# Changing a nanobody against a CoA-binding protein

The target is a CoA-binding protein from a Gemmatimonadota bacterium.

Target sequence: MGEVHHIAVVGLSRNLEKPARRVPSYLAAKGYDVIPVNPNAERLLGRVSSPNLESVKGTIDLVLIFRPDADAGSLIEQAVHHPEKPAIWLQTGIRSVPEVDAARAEGRTVVQDLCIFRVHRALMD

Starting nanobody, numbered sequentially rather than by an antibody scheme: QVQLQESGGGLVQAGGSLRLSCAASGSISDDSIAGWYRQAPGKQREFVAISINELAFHAGSVKGRFTISRDNAKNTVYLQMNSLEPEDTAVYYCNVEQGNTDYWGQGTQVTVSA

In silico complex, binder last:
Amino acid sequence: MGEVHHIAVVGLSRNLEKPARRVPSYLAAKGYDVIPVNPNAERLLGRVSSPNLESVKGTIDLVLIFRPDADAGSLIEQAVHHPEKPAIWLQTGIRSVPEVDAARAEGRTVVQDLCIFRVHRALMD
Amino acid sequence: QVQLQESGGGLVQAGGSLRLSCAASGSISDDSIAGWYRQAPGKQREFVAISINELAFHAGSVKGRFTISRDNAKNTVYLQMNSLEPEDTAVYYCNVEQGNTDYWGQGTQVTVSA
């Protein structure tokens, strides 16, 4: 069972009302190491944002993806080839692409079409 | 309908270990969300640990001491609790979310004496 602590969040939003901001903000408040990845922002959650996943250095346990289906395949492939070999999490409404099947065939854990907020029920229910 | 029954609680001295089990009356799928929560007297229920697939998430206060695991073939969720402290004293509840339905056990008491 793989413990999650270092989370690279691809598509972390500046917009406080979006799930792509609210969910990472909650994770940061709970003590997770939230690493923002967004090429269109310099800073997010008080941290320098990485322009892409490949430029993130250090330990990554999980890649959390808020990007639409059209972008998800490329991001999954980037995560599969990342030296830290992270698990992959596709948020609600982002689903089944051939790249999910390929990532699982490479031995990666992939969760899809699920809000990570559901894991921390004390705030959701 | 799935029913959950916790066991393995009891009285233990500080520094000791307990293993909680949560037996489900039906199948638990790999992608279900399984977890442990606890509630001490006069406090709100708090998150302890959750697993989904091969991933685990633990509350900061128990990280390194507690480990969630599951055996879906036996329809059972476990919480291994090591290095117990008096502050871990609480009723521990098992939870499984599956098929858009949320299942809770009735709880098992864990008491850690100094």
């Amino acid at each position: 069972m793989g413990e999650v602590h270092h989370i690279a969040v691809v598509g972390l939003s500046r917009n406080l009302e979006k799930p792509a901001r609210r969910v990472p903000s909650y994770l940061a408040a709970k003590g997770y190491d939230v690493i923002p990845v967004n090429p269109n922002a310099e800073r997010l959650l008080g941290r320098v944002s990485s322009p892409n996943l490949e430029s993130v250095k250090g330990t990554i346990d999980l890649v959390l993806i808020f990007r639409p289906d059209a972008d998800a395949g490329s991001l999954i492939e980037q995560a599969v080839h990342h030296p830290e070999k992270p698990a992959i999490w596709l948020q609600t409404g982002i689903r089944s692409v051939p790249e999910v099947d390929a990532a699982r065939a490479e031995g990666r854990t992939v969760v899809q079409d699920l809000c990570i907020f559901r894991v921390h029920r004390a705030l959701m229910d | 309908q799935v029913q959950l029954q916790e066991s393995g609680g009891g009285l233990v001295q500080a520094g000791g270990s307990l293993r909680l089990s949560c037996a489900a009356s039906g199948s638990i799928s790999d992608d279900s969300i399984a977890g442990w929560y606890r509630q001490a007297p006069g406090k709100q229920r708090e998150f302890v640990a959750i697993s989904i697939n091969e991933l685990a998430f633990h509350a900061g206060s128990v990280k390194g001491r507690f480990t969630i695991s599951r055996d879906n073939a036996k329809n059972t969720v476990y919480l291994q609790m090591n290095s117990l402290e008096p502050e871990d004293t609480a009723v521990y509840y098992c939870n499984v979310e599956q098929g858009n339905t949320d299942y809770w056990g009735q709880g098992t008491q864990v008491t850690v004496s100094a």

All structures and outcomes here are model predictions, and none has been tested by experiment.

## 1. Positions 51 and 54

This variant changes S to T at position 51 and E to Y at position 54, both in CDR2, and is predicted to bind less strongly than the starting design, which remains the baseline. Binder S51 rests against target M1, while binder E54 hydrogen-bonds to target T109 and, backbone to backbone, to G2. The variant cannot be placed reliably, so neither change can be singled out.

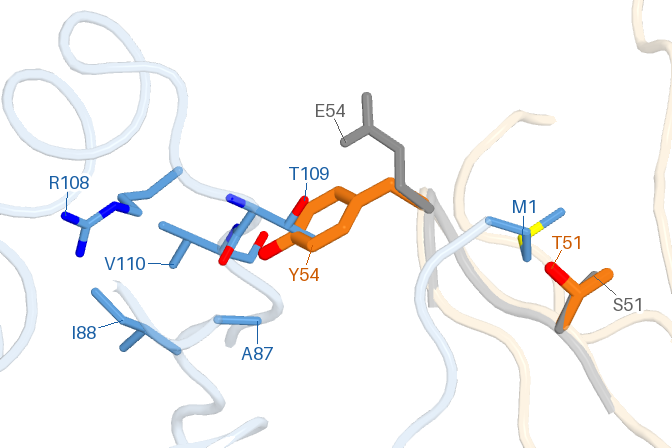
S to T at position 51 and E to Y at position 54, overlaid on the baseline pose, with old side chains gray, new ones orange and target residues, including M1 and T109, blue. The close-ups each come from a single predicted structure, whose polar contacts are dashed; some don't hold up in repeat predictions, and the text doesn't count them.

## 2. Position 53

Changing N to F at position 53 in CDR2 has a favorable effect on predicted binding. The asparagine only grazes target M1, T109, V110 and V111, whereas the phenylalanine settles against T109 and V111. A nonpolar side chain probably covers their methyl groups better than a polar amide does. This variant becomes the baseline.

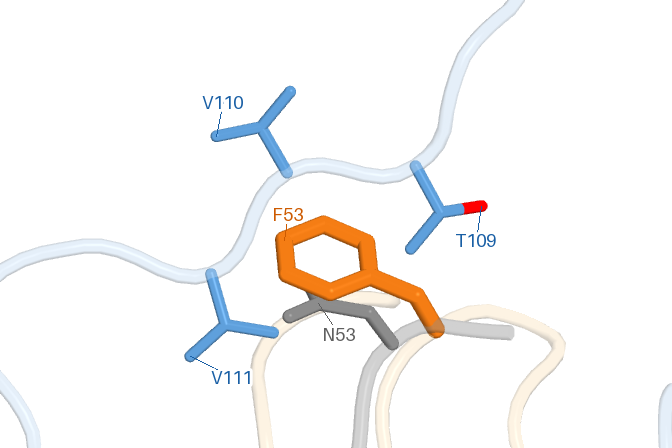
N to F at position 53, beside target T109, V110 and V111.

## 3. Positions 57 and 97

With F to Q at position 57 in CDR2 and E to F at position 97 in CDR3, the modelled grip on the target is far looser. Binder F57 sits among the largely hydrophobic target residues V4, Y32, W89 and I116, and binder E97 forms salt bridges with target R118 and R121. The variant has no dependable pose, and losing either the ring at 57 or the charge at 97 could be responsible.

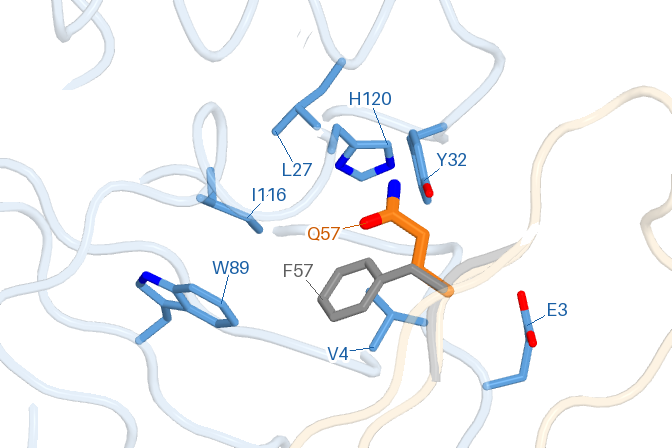
F to Q at position 57, overlaid on the baseline pose near target V4, Y32, W89 and I116.

## 4. Position 55

Changing L to R at position 55 in CDR2 severely compromises predicted affinity. The leucine nestles against target V4, A87, W89 and T109. No convincing complex emerges with arginine, plausibly because a long, charged side chain is costly to bury on this mostly nonpolar surface.

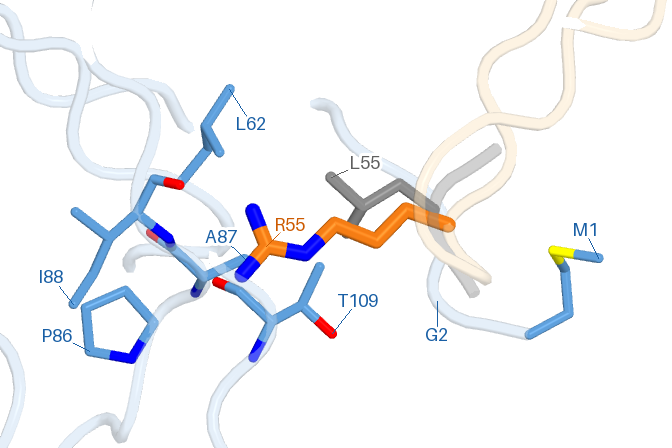
L to R at position 55, overlaid on the baseline pose near target L62, A87 and T109.

## 5. Position 57

Changing F to Y at position 57 gives a large loss of predicted affinity. Tyrosine adds only a hydroxyl to the ring that lies against target V4, Y32, W89 and I116, yet the binder's placement becomes uncertain. The pocket may offer that hydroxyl too little room or no suitable hydrogen-bond partner.

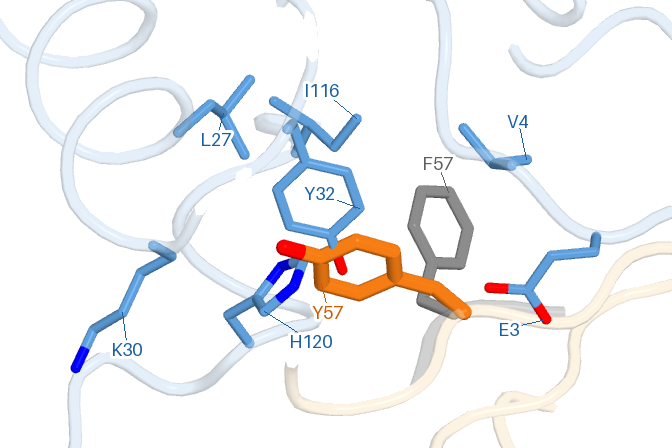
F to Y at position 57, overlaid on the baseline pose near target V4, Y32 and I116.

## 6. Positions 50, 57 and 102

This variant combines I to L at position 50, F to W at position 57 and D to Q at position 102, and is predicted to bind less strongly than the baseline. In CDR2, L50 keeps the contact with target V119. Binder W57 still meets target V4 but leaves W89 and I116 for V119, H120 and L123, hydrogen-bonding to Y32 and H120. In CDR3, Q102 gives up the salt bridge to target R121.

Binder L55 also loses contact with target V4, and binder A56 loses its backbone hydrogen bond to that residue. The larger ring may be displacing the loop, although its effect is not isolated.

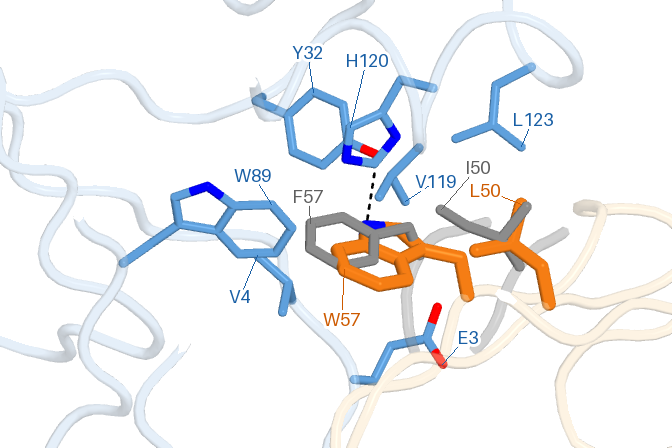
I to L at position 50 and F to W at position 57, with target V4, Y32, V119 and H120.

## 7. Positions 97 and 101

Changing E to R at position 97 and T to S at position 101, both in CDR3, has a roughly neutral effect on predicted binding. The salt bridges to target R118 and R121 disappear, and the new arginine merely brushes target R118 and V119. Neither side chain at 101 makes a lasting contact. The bridges may be dispensable, or the changes may offset each other. The baseline stays.

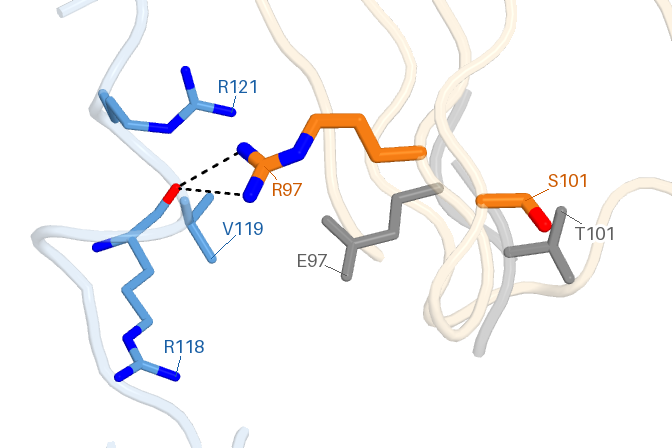
E to R at position 97 and T to S at position 101, with target R118, V119 and R121.

## 8. Position 57

With F to K at position 57, the predicted grip is far looser, and no trustworthy pose is found. Lysine replaces the flat ring against target V4, Y32, W89 and I116 with a flexible, charged chain, which probably suits neither the shape nor the chemistry of the pocket.

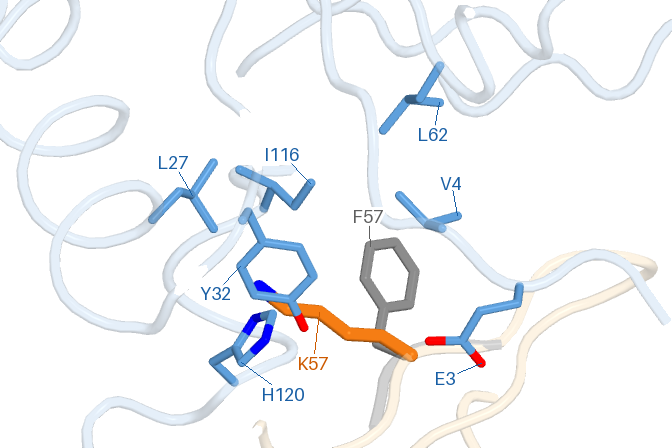
F to K at position 57, overlaid on the baseline pose near target V4, Y32, L62 and I116.

## 9. Position 55

Changing L to P at position 55 sharply reduces predicted affinity and leaves the binding geometry unresolved. Proline is nonpolar, but probably cannot match leucine's reach toward target V4, A87, W89 and T109. It may also distort the backbone between binder E54 and A56, which both hydrogen-bond to the target's backbone.

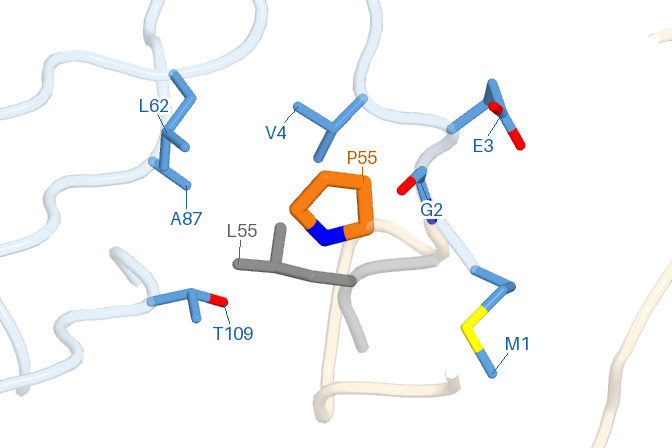
L to P at position 55, overlaid on the baseline pose near target V4, A87 and T109.

## 10. Position 56

Changing A to P at position 56 in CDR2 brings a large loss of predicted affinity. The alanine touches target M1 and forms backbone hydrogen bonds with target G2 and V4. Proline has no backbone NH to donate, so it likely disrupts this pairing, though there is no reliable pose to confirm that.

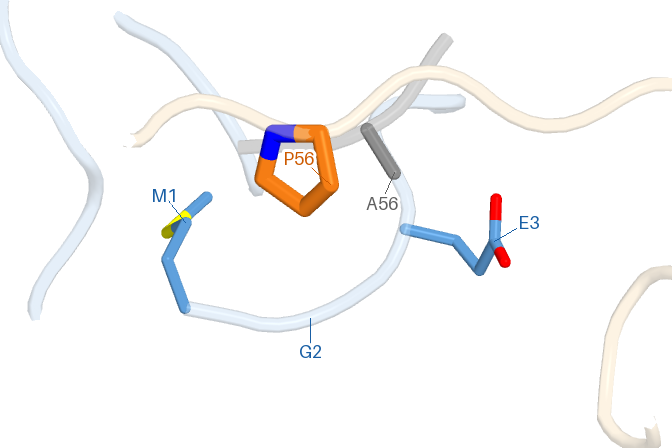
A to P at position 56, beside target M1, G2 and E3.

## 11. Positions 97 and 102

This variant changes E to R at position 97 and D to S at position 102, and is predicted to bind far more strongly than the baseline. The salt bridges to target R118 and R121 vanish. Instead, binder R97 lies against target A122, and binder S102 skims target L123. Elsewhere, binder I52 gains contact with target V119, while binder F53 leaves target T109 and binder K63 loses its hydrogen bond to target H5.

Exposed salt bridges often contribute little because water competes for the charges, but these contacts do not explain so large a gain. Both changes enter the baseline, with neither credited alone.

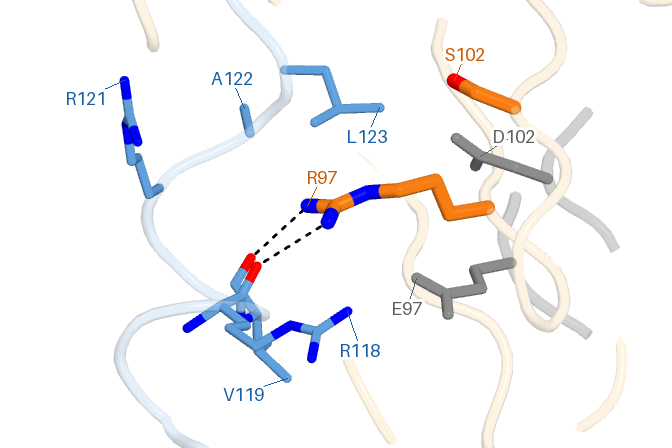
E to R at position 97 and D to S at position 102, with target R118, R121, A122 and L123.

## 12. Position 56

The effect of A to T at position 56 on predicted binding is about neutral. Threonine keeps the contact with target M1 and the backbone bonds to G2 and V4, and adds a hydrogen bond to target E3. Nearby binder residues gain some contacts and lose others. Backbone pairing seems to matter more here than the extra bond, and the baseline keeps alanine.

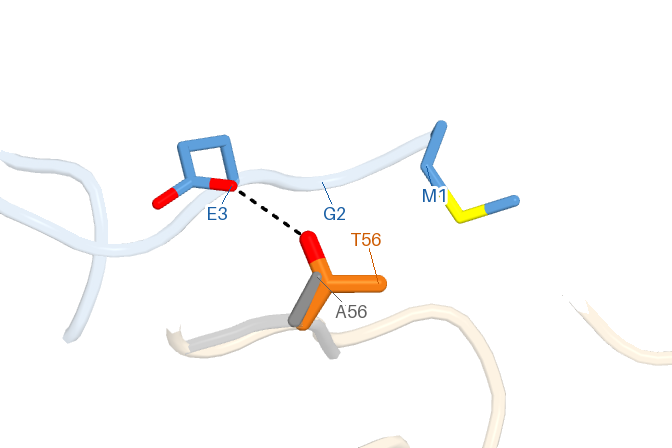
A to T at position 56, beside target M1, G2 and E3.

## 13. Position 101

With T to S at position 101 alone, the modelled grip is far looser. Serine lacks threonine's methyl group, but neither residue touches the target consistently, so the contacts do not explain the result. An effect on the shape of CDR3 is one possibility.

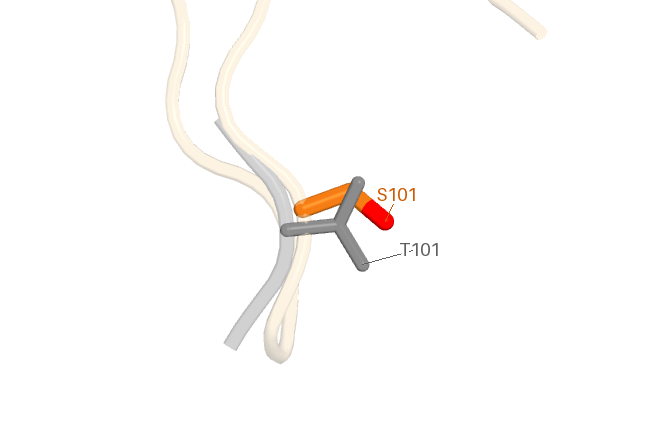
T to S at position 101, with no target residue near enough to draw.

## 14. Positions 55, 97 and 102

Together, L to N at position 55, R to Y at position 97 and S to A at position 102 greatly compromise predicted affinity. The variant has no well-defined pose. Asparagine puts a polar amide where leucine meets target V4, W89 and T109, which makes it a reasonable suspect. However, the CDR3 changes near target A122 and L123 could also contribute.

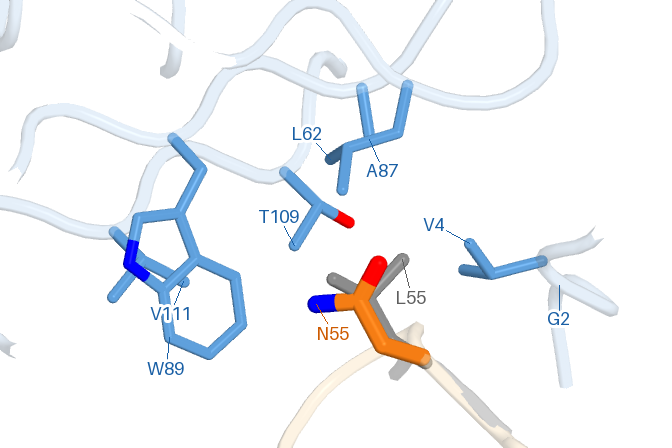
L to N at position 55, overlaid on the baseline pose near target V4, W89 and T109.

## 15. Positions 53, 56 and 101

Combining F to I at position 53, A to T at position 56 and T to S at position 101 gives a gain in predicted affinity. Isoleucine leans on target T109, where phenylalanine meets V111 instead. Binder T56 preserves the backbone pairing, and binder S101 lightly touches target M124. Binder I52 shifts from target V119 to V111, and the binder's framework Y37 gains a hydrogen bond to the backbone of target V119.

All three changes enter the baseline. Made singly, the change at 56 is neutral and the one at 101 very unfavorable, but isoleucine is not tested alone, so the gain belongs to the combination.

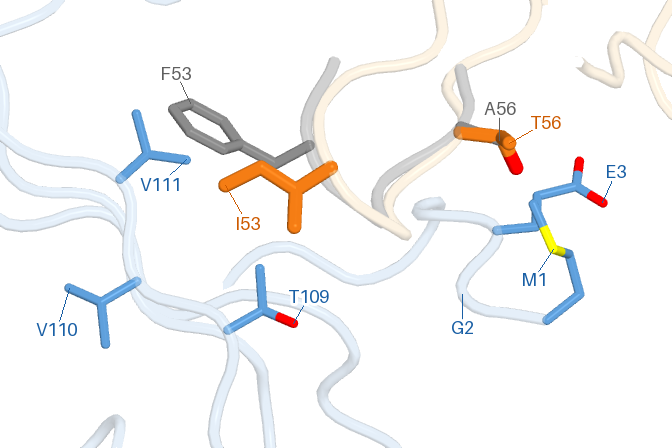
F to I at position 53 and A to T at position 56, with target M1, G2, T109 and V111.

## 16. Positions 50, 54 and 97

This variant carries I to V at position 50, E to S at position 54 and R to K at position 97, and is predicted to bind far less strongly than the baseline. Valine touches target L123 instead of V119 and H120. Serine keeps the hydrogen bonds to target G2 and T109 but no longer fits snugly against T109.

In this baseline, binder R97 lies along target V119, A122 and M124 and hydrogen-bonds to the V119 backbone, whereas lysine hardly reaches A122. Each new side chain is smaller, so the losses in packing may add up.

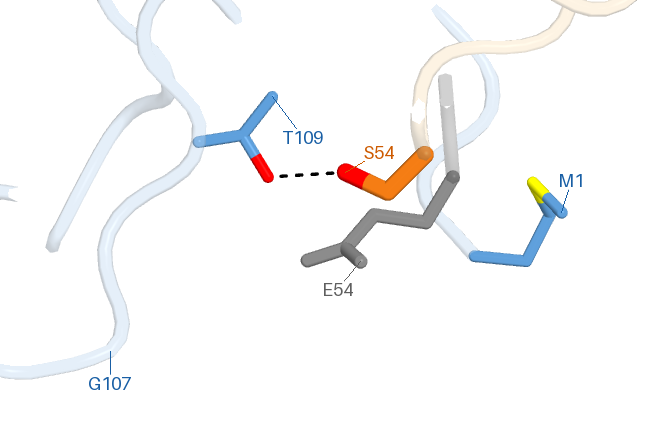
E to S at position 54, with target M1, G107 and T109.

## 17. Position 57

Changing F to V at position 57 is highly detrimental to predicted binding. The ring is now surrounded by target V4, Y32, L62, W89, I116 and H120. With valine, the binder adopts a different pose in which this residue meets only target L123. Hydrophobicity alone seems insufficient, as valine is probably too small to fill the pocket.

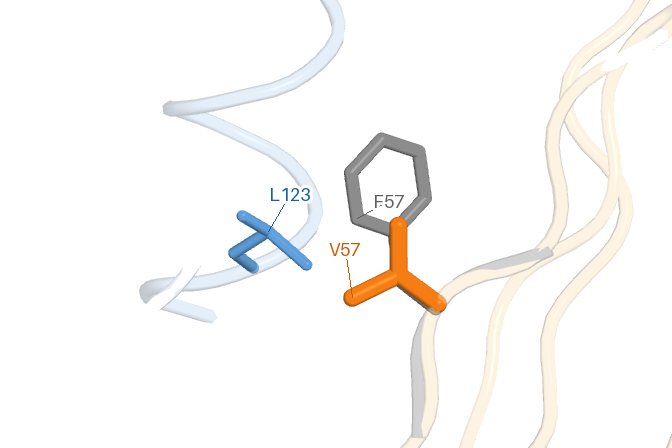
F to V at position 57, with the baseline binder overlaid on the new pose near target L123.

## 18. Position 101

With S to Y at position 101, the predicted grip is about as tight as before. Both residues make only glancing contact with target M124, so the added ring appears to find no useful surface. The baseline keeps serine.

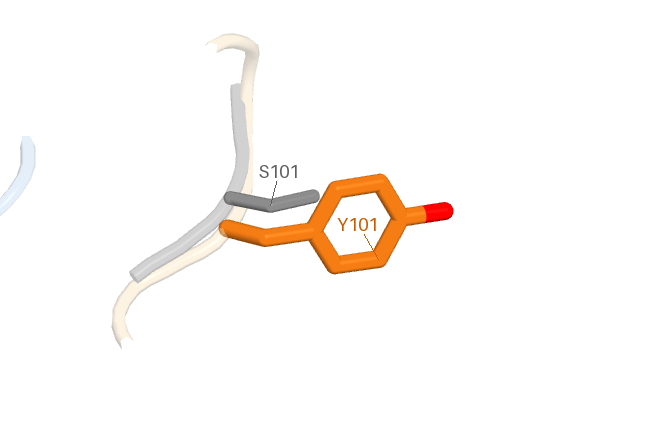
S to Y at position 101, with no target residue near enough to draw.

## 19. Position 33

Changing I to F at position 33 in CDR1 markedly compromises predicted affinity. Either residue contacts target V119, but with phenylalanine, binder I50, F57 and K63 lose their contacts with target V119, H120 and H5, respectively. Binder H58 gains a backbone hydrogen bond to target E3, apparently too little to compensate. The bulkier ring may push other binder residues out of place.

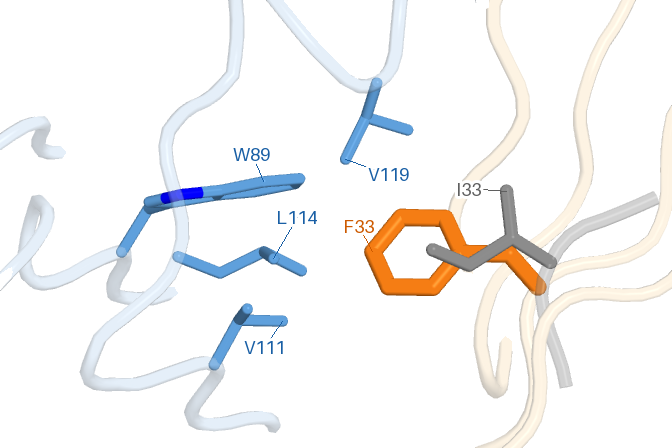
I to F at position 33, with target W89, V111, L114 and V119.

## The best design and what this target favors

Variant 15 is the best overall and is predicted to bind far more strongly than the start. It carries N to I at position 53, A to T at position 56, E to R at position 97, T to S at position 101 and D to S at position 102.

Final sequence: QVQLQESGGGLVQAGGSLRLSCAASGSISDDSIAGWYRQAPGKQREFVAISIIELTFHAGSVKGRFTISRDNAKNTVYLQMNSLEPEDTAVYYCNVRQGNSSYWGQGTQVTVSA

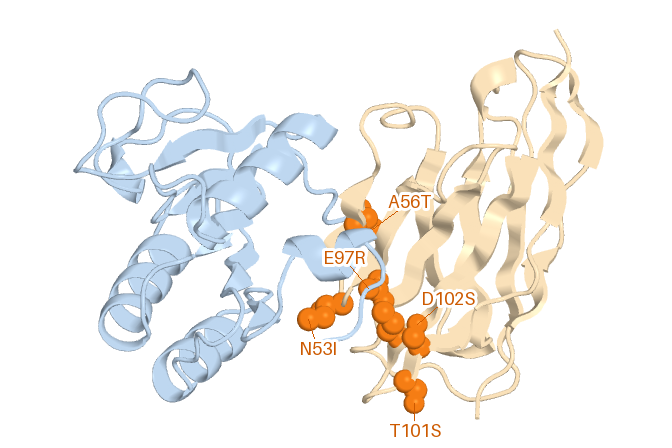
The final complex, with the target pale blue, the binder pale orange and side chains that differ from the start as orange spheres.

The predictions favor a hydrophobic CDR2 anchor of closely matched size. Binder F57 fills the pocket around target V4, Y32, W89 and I116, and binder L55 covers target V4, A87 and T109. Every variant that replaces either fares worse. Beside them, the predictions favor a nonpolar residue at 53 and alanine or threonine at 56, with the backbone at 54 and 56 free to pair with the target's N-terminal segment.

Along target residues 119 to 124, the favored binder keeps I33 and I50 and combines R97 with S102 in place of the acidic pair, despite the lost salt bridges. Position 101 makes little contact, yet is best judged together with its accompanying changes. The models argue against charged or polar residues at 55 and 57, a smaller or larger side chain at 57, proline at 55 or 56, and phenylalanine at 33.